A tyrosine sat midway along the binding site on the twitching motility protein PilT from Bacteroidota, in a mostly helical patch that mixed hydrophobic side chains with charged ones. The binder set against it was a 90-residue minibinder. All structures here were predicted, and every change in binding was computed from them rather than measured.

Target sequence: MKKYLLDTNIFIQAHRLYYPFDVVPTLWRKFIELSDRELIYSIDKVKKEICNPSDPDALALWCLNDLDNNFFLDSSSCLDFYAEIAKWVYSNQHYTPFAKSIFLETDLADPWLIAYAKGHDFILVSEETSEPLRRNKVKIPDVCTHFGVKCITTMQMFRELGETF

Starting binder: NREDEAANREFLRRARRLQRRARRARRRFRDAGTLSPVIDDMFEVIEMLLDFIIELVGERQRGEPGAPSAAQIRRQIAAVASLLQVVANQ

The two are predicted to dock like this:
């Protein structure tokens, strides 16, 4: 059974732009349903990016109150793949130093998401588009391509699962 | 200015302290016979990130356009310290 690992931007873009809670509550109920069926997950670094416990917004409250605690997985189990990803990005002369420093900020979830997906054979779900010629930003799908991690969009995930909302 | 210069000196002190901590931790794993290739690679990553931080502080000291803010440097130093703690506890 395929399992899916969701990046931070899926929640932020859904909340802010495409599917606000008051207009498309069915999406948010679908995420909870898929999480309860153990089909979708994210990692602890994503929880940190979304959930400010001192002043949480509606998305943070949803994550803290409505998702099961087991939705956010422990990323520290994937040090070996994280090391491989970090070394590859650091040594890659295609990217500017600034792009590398942003991507390799260790509290940023992106490299840990890729490492986790690689180590546990999860499908990474991200709205980022592939830009392999771009030098000033390291994009998730381009790193995934190099490391053999399948990376798809949220709508493609729903199509693969046969889910509607 | 004087506040930026003081901040940059503090960032360099913190980065060099983390380098010494990382090298001491790496030696402990080596001496104990527990320096696996994975743990060794993680110490290399920590050294790479600290070298990056030192380079970025250099950009600030030279006033280069696009140099990172003090807040960004602080976050990166804290993140590397956290990573070092995780690796050292393996």
């Amino acid at each position: 059974m395929k399992k899916y690992l969701l990046d931070t931007n899926i929640f932020i873009q859904a909340h802010r732009l495409y599917y606000p809670f008051d207009v498309v509550p069915t999406l948010w109920r679908k995420f909870i349903e898929l999480s309860d069926r153990e089909l979708i997950y994210s990692i602890d670094k994503v929880k940190k990016e979304i959930c400010n416990p001192s002043d949480p917004d509606a998305l943070a409250l949803w994550c803290l109150n409505d998702l099961d605690n087991n939705f956010f997985l422990d990323s520290s189990s994937c040090l070996d793949f994280y090391a491989e990803i970090a070394k590859w990005v650091y040594s890659n002369q295609h990217y500017t130093p600034f792009a590398k420093s942003i991507f390799l900020e260790t509290d940023l979830a992106d490299p840990w998401l890729i490492a986790y997906a690689k180590g546990h054979d999860f499908i990474l779900v991200s709205e980022e588009t592939s830009e392999p010629l771009r030098r000033n930003k390291v994009k998730i799908p381009d790193v995934c391509t190099h490391f053999g991690v399948k990376c798809i969009t949220t709508m493609q995930m729903f199509r693969e699962l046969g889910e509607t909302f | 200015n004087r506040e930026d210069e003081a901040a940059n000196r503090e960032f360099l002190r913190r980065a060099r302290r983390l380098q010494r901590r990382a090298r001491r931790a790496r030696r402990r794993f080596r001496d104990a016979g527990t320096l696996s290739p994975v743990i060794d690679d993680m110490f290399e990553v920590i050294e790479m990130l600290l070298d990056f931080i030192i380079e970025l502080v250099g950009e600030r000291q030279r006033g280069e356009p696009g140099a990172p803010s003090a807040a960004q440097i602080r976050r990166q130093i804290a993140a590397v310290a956290s990573l070092l703690q995780v690796v050292a506890n393996q």

That tyrosine, target Y90, touched M48 and F52 on the binder's second helix. Along the same helix, V38, M42 and V45 covered a stretch including target L79, Y82, A83 and A86, while binder D41 paired with target K87. The binder's third helix reached the target loop at E105 and T106. Each variant was made from the baseline, the best design so far, and compared with it.

## Variant 1: M42L and V45A

Together, M42L and V45A were predicted to be very harmful. In the baseline, binder M42 lay against target L79, Y82 and A83, and V45 against target A83, A86 and K87. The variant could not be placed reliably on the target. Both swaps shortened a side chain, which may have left this hydrophobic stretch poorly covered, and neither was kept.

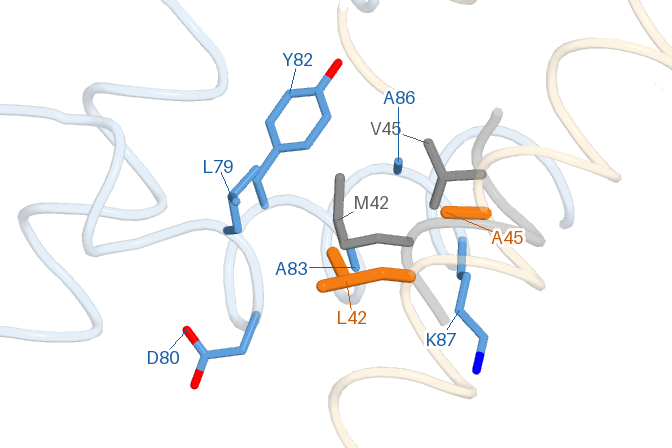
M42L and V45A are shown with target L79, Y82, A83, A86 and K87, with old side chains in gray, new ones in orange and target residues in blue. In every panel, a dashed line is a polar contact in that particular model; the text follows the consensus of the predictions, so the two can differ.

## Variant 2: L49R and F52Y

The swaps L49R and F52Y were expected to reduce affinity and were dropped. Binder L49 had touched target L104, while F52 met target Y90 and K100. No dependable arrangement emerged for the variant. Putting a charge against a leucine was a plausible cost, though the added hydroxyl at position 52 could also have mattered.

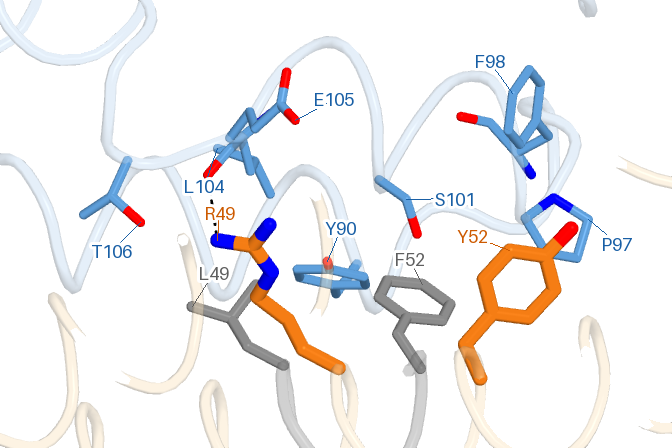
F52Y and L49R appear with target residues including Y90, P97, S101 and L104.

## Variant 3: M48F and F52L

M48F with F52L brought a large predicted gain and became the baseline. Binder F48 retained the methionine's contacts with target K87 and Y90, offering a flat ring to the lysine's carbon chain and the tyrosine. Binder L52 kept target Y90 and K100 and added P97 and S101. Nearby, binder L56 gained target P97 and F98, although binder L83 lost target W112.

Moving the aromatic bulk back one turn may have let the helix settle closer around the target's proline. The two swaps were not tested separately.

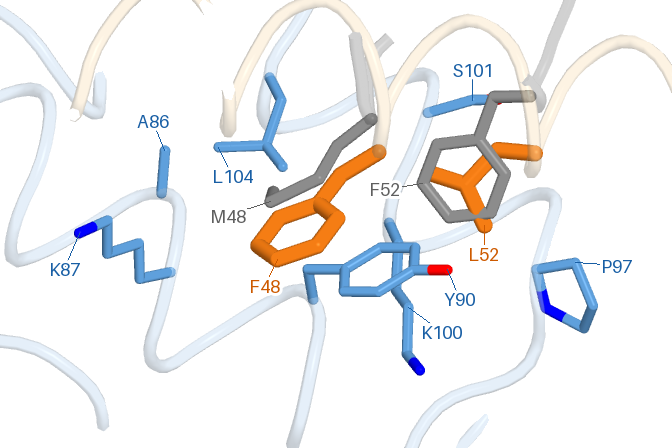
F52L and M48F are drawn with target K87, Y90, P97, K100 and S101.

## Variant 4: F48S and L52F

Combining F48S and L52F was predicted to diminish binding sharply, so the baseline stood. The swaps removed the ring beside target K87 and Y90 and restored the bulkier residue near P97. The modelled complex was too uncertain to show which mattered more.

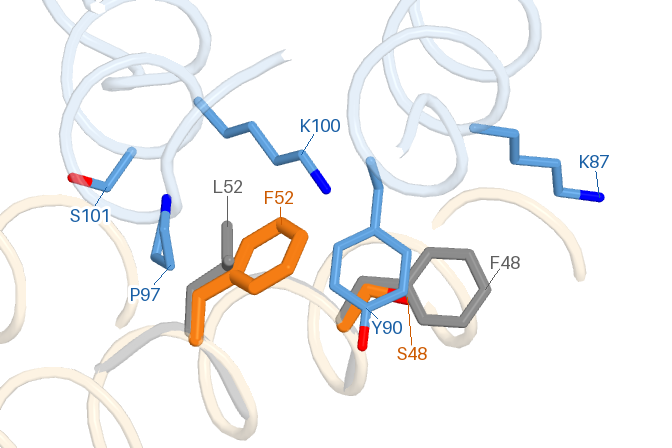
L52F and F48S are laid onto the earlier design's pose, beside target K87, Y90, P97, K100 and S101.

## Variant 5: L49V and L56S

A large predicted loss followed L49V and L56S, and both were discarded. Binder L49 had reached target L104, and L56 had covered target P97 and F98. The variant's placement was unreliable, but a shorter valine and a small polar serine would probably cover less of those nonpolar surfaces.

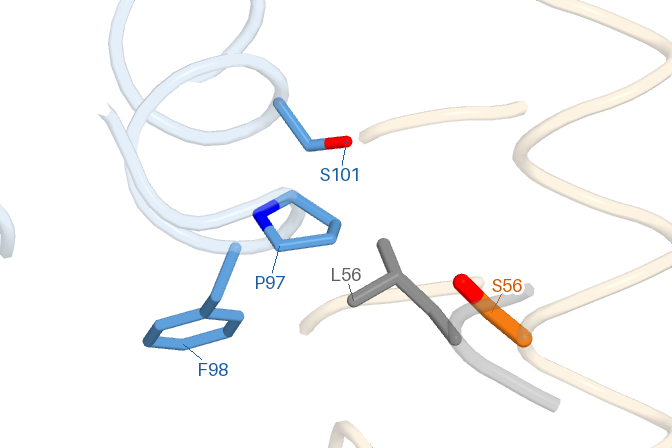
L56S is shown near target P97, F98 and S101.

## Variant 6: F48R and D51N

F48R and D51N were predicted to be strongly deleterious and were not adopted. The binder took a different pose: where F48 had met target K87 and Y90, R48 hydrogen-bonded to target T106 and formed a salt bridge with D107. Binder D51 had grazed target Y90, whereas N51 had no lasting partner. The new polar contacts apparently did not make up for the original packing.

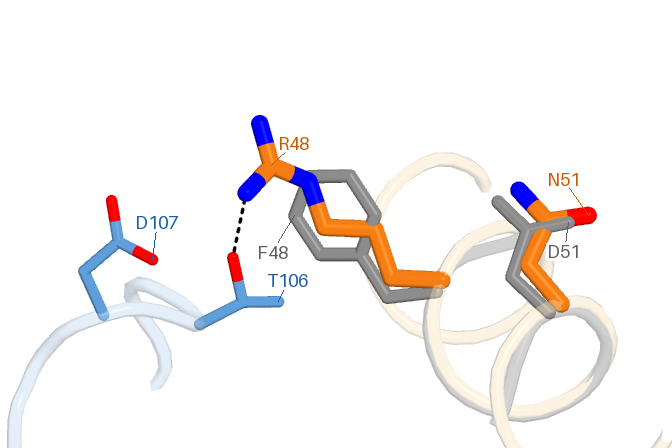
F48R and D51N appear with target T106 and D107, with the old binder laid onto the new pose.

## Variant 7: D41Y and M42W

With D41Y and M42W, affinity was expected to fall steeply, and the baseline stayed. The first swap removed the charge that paired with target K87, and the second put a large rigid ring where methionine had fitted target L79, Y82 and A83. Crowding was possible, but there was no trustworthy structure to confirm it.

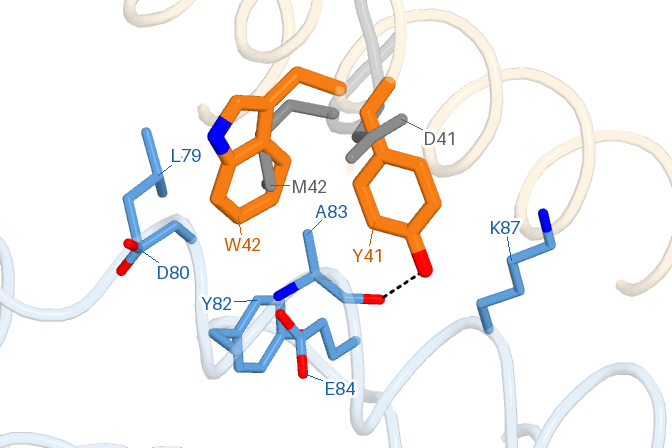
M42W and D41Y are drawn with target L79, Y82, A83 and K87.

## Variant 8: E44F and L52F

The pair E44F and L52F was predicted to be very harmful and was set aside. Binder E44 had formed a salt bridge with target K87, which phenylalanine could not make, and L52 had nestled among target Y90, P97, K100 and S101. With no clear binding mode for the variant, either swap could have been responsible.

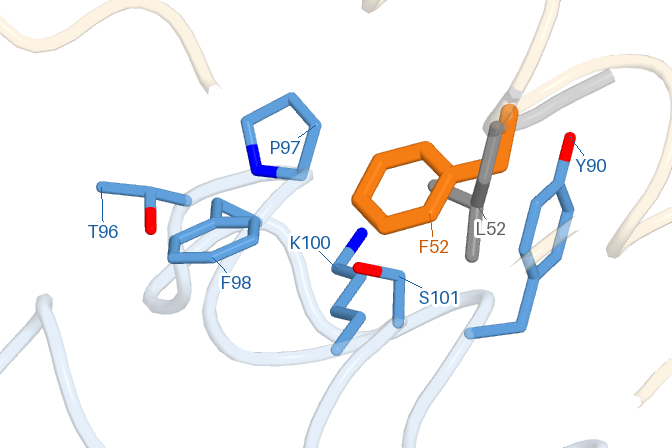
L52F is laid onto the earlier design's pose, among target Y90, P97, K100 and S101.

## Variant 9: L52F and Q72Y

L52F together with Q72Y gave a large predicted loss, leaving the baseline unchanged. Binder Q72, on the third helix, had rested against target F98, and the variant could not be positioned with confidence. Every variant restoring F52 had now fared badly, suggesting that leucine better suited the space by target Y90 and P97, although each carried a second swap.

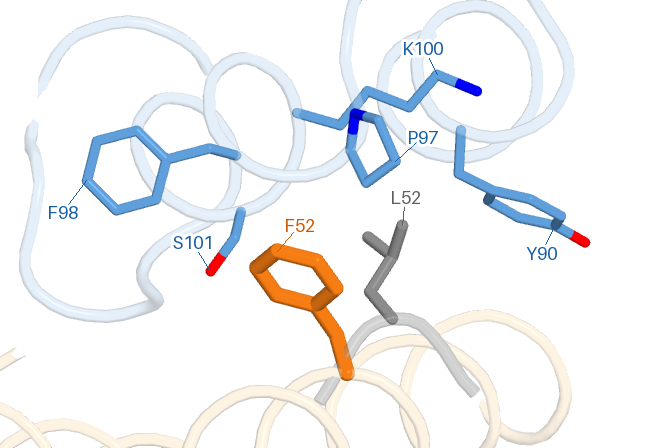
L52F is shown with target Y90, P97, F98, K100 and S101.

## Variant 10: L49F and L83V

L49F and L83V were predicted to diminish binding greatly and were not retained. Binder F49 still touched target L104 and also reached Y90. However, V83 lost the leucine's faint contact with target T106, and binder A79 lost its backbone hydrogen bond to that residue. A looser hold on the loop may have outweighed the added ring contact.

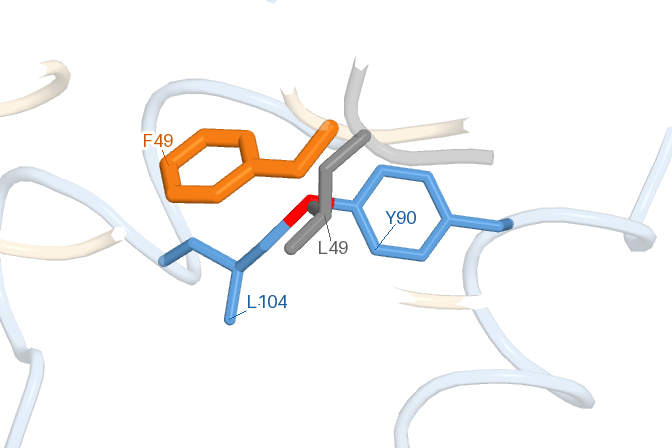
L49F appears beside target Y90 and L104.

## Variant 11: F29H and Q72Y

F29H and Q72Y were expected to enhance affinity, and both entered the baseline. Binder Y72 kept the contact with target F98, reached I102, and hydrogen-bonded to S101 and E105. Binder Q76 traded target S101 for E105, and binder A79 lost its hydrogen bond to target T106, so that bond seemed dispensable.

Tyrosine suited this mixed surface by supplying both a ring and a hydroxyl. It was the likelier contributor, since position 29 on the first helix had no steady partner on the target before or after, but an indirect effect of H29 remained possible.

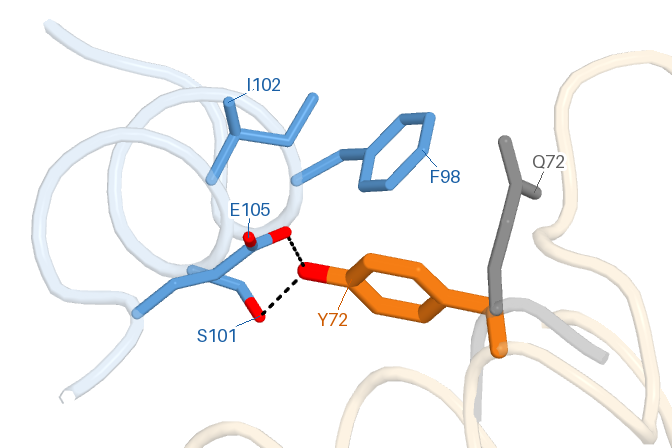
Q72Y is drawn with target F98, S101, I102 and E105.

## Variant 12: M42G, D51S and E55D

The combination of M42G, D51S and E55D was predicted to be highly deleterious and was dropped. Glycine removed the side chain covering target L79, Y82 and A83 and may have destabilized the binder's helix. The other swaps shortened residues that had brushed target Y90 and leaned on P97. No reliable complex was available to separate these effects.

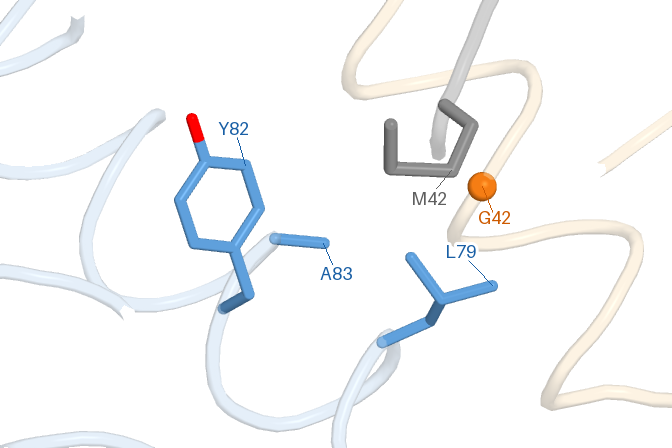
M42G is shown beside target L79, Y82 and A83.

## Variant 13: D41S, D51N and E59M

D41S, D51N and E59M were predicted to boost binding, and all were carried forward. Binder N51 lay against target Y90 and hydrogen-bonded to it, where aspartate had only grazed it, and binder F48 gained target A86. Binder S41 just reached target A83, while M59 lost the glutamate's marginal contact with target P97.

The salt bridges from binder positions 41 and 44 to target K87 both disappeared, as did contacts from binder V38 to target D80 and from M42 to target A83. A better fit around Y90 may have outweighed these losses, though no swap was isolated. D51N had also appeared in variant 6, where F48R probably masked any benefit.

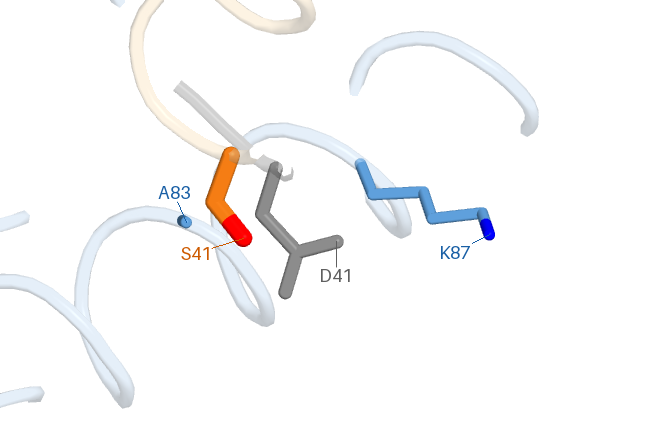
D41S appears with target A83 and K87.

## Variant 14: R2S and N8D

R2S and N8D were predicted to be neutral, and the baseline was retained. Both positions lay on the binder's first helix and made no persistent contact with the target before or after, consistent with the lack of change.

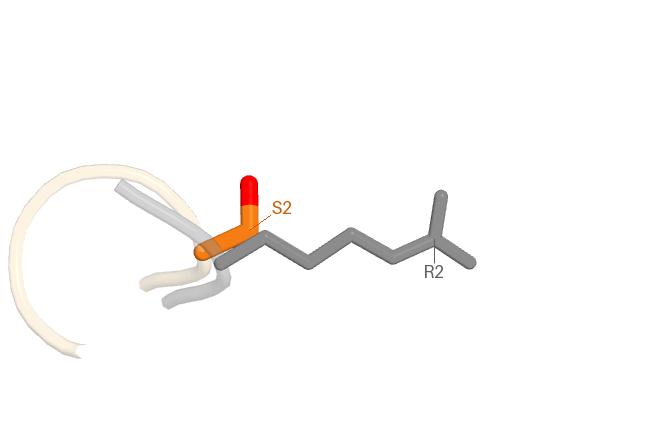
R2S is shown with no target residue close enough to be drawn.

## Variant 15: F48W and N51W

Introducing F48W and N51W was expected to reduce affinity greatly, and neither was kept. Binder W48 still met target K87 and Y90 but lost A86. W51 only skimmed target Y90, without the hydrogen bond. Although binder Q76 gained contact with target E105, two tryptophans may have been too bulky to fit closely around the tyrosine.

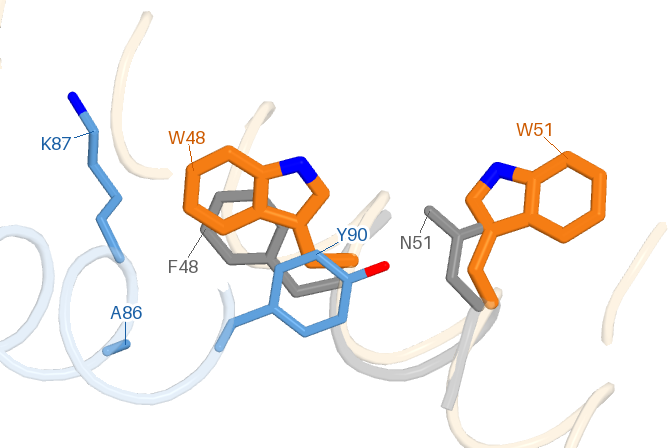
F48W and N51W are drawn with target A86, K87 and Y90.

## Variant 16: N51R and Q76S

N51R with Q76S produced a large predicted loss and was rejected. The binder shifted on the target. R51 lost the asparagine's packing and hydrogen bond with target Y90, and S76 lost the glutamine's light contacts with target S101 and E105. Position 51 had more to lose and was the likelier cause.

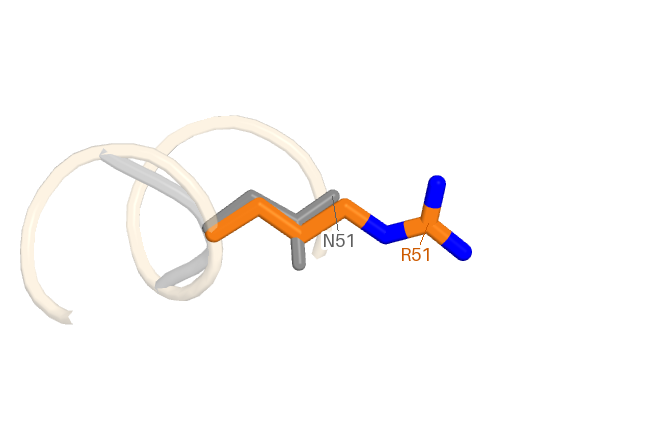
N51R is shown with the old binder laid onto the new pose and no target residue close enough to be drawn.

## The best design and what the target favored

Variant 13 was the best overall, carrying F29H, D41S, M48F, D51N, F52L, E59M and Q72Y. It was predicted to bind far better than the start, and its interface was modelled with confidence.

Final binder: NREDEAANREFLRRARRLQRRARRARRRHRDAGTLSPVIDSMFEVIEFLLNLIIELVGMRQRGEPGAPSAAYIRRQIAAVASLLQVVANQ

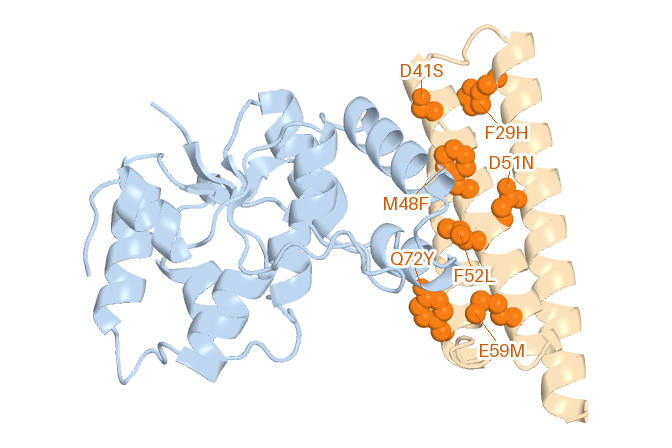
The final complex is shown with the target in pale blue, the binder in pale orange and side chains that differ from the start as orange spheres.

The predictions favored a hydrophobic stripe along the binder's second helix: V38, M42 and V45 over target L79, Y82, A83 and A86, L49 against target L104, and L56 over target P97 and F98. Around target Y90 they preferred phenylalanine at binder position 48, a compact hydrogen-bonding amide at 51 and leucine at 52. Binder E55 and P68 bordered target P97 and F98, respectively, while a tyrosine at 72 combined ring contact on target F98 with hydrogen bonds to S101 and E105. Salt bridges to target K87 appeared optional.

Because swaps always came in groups, these preferences remained inferences. The predictions argued against designs that shrank the stripe's side chains or made them polar, placed arginine at binder positions 48, 49 or 51, or added bulk through tryptophan at 42, 48 or 51 or phenylalanine at 49 or 52.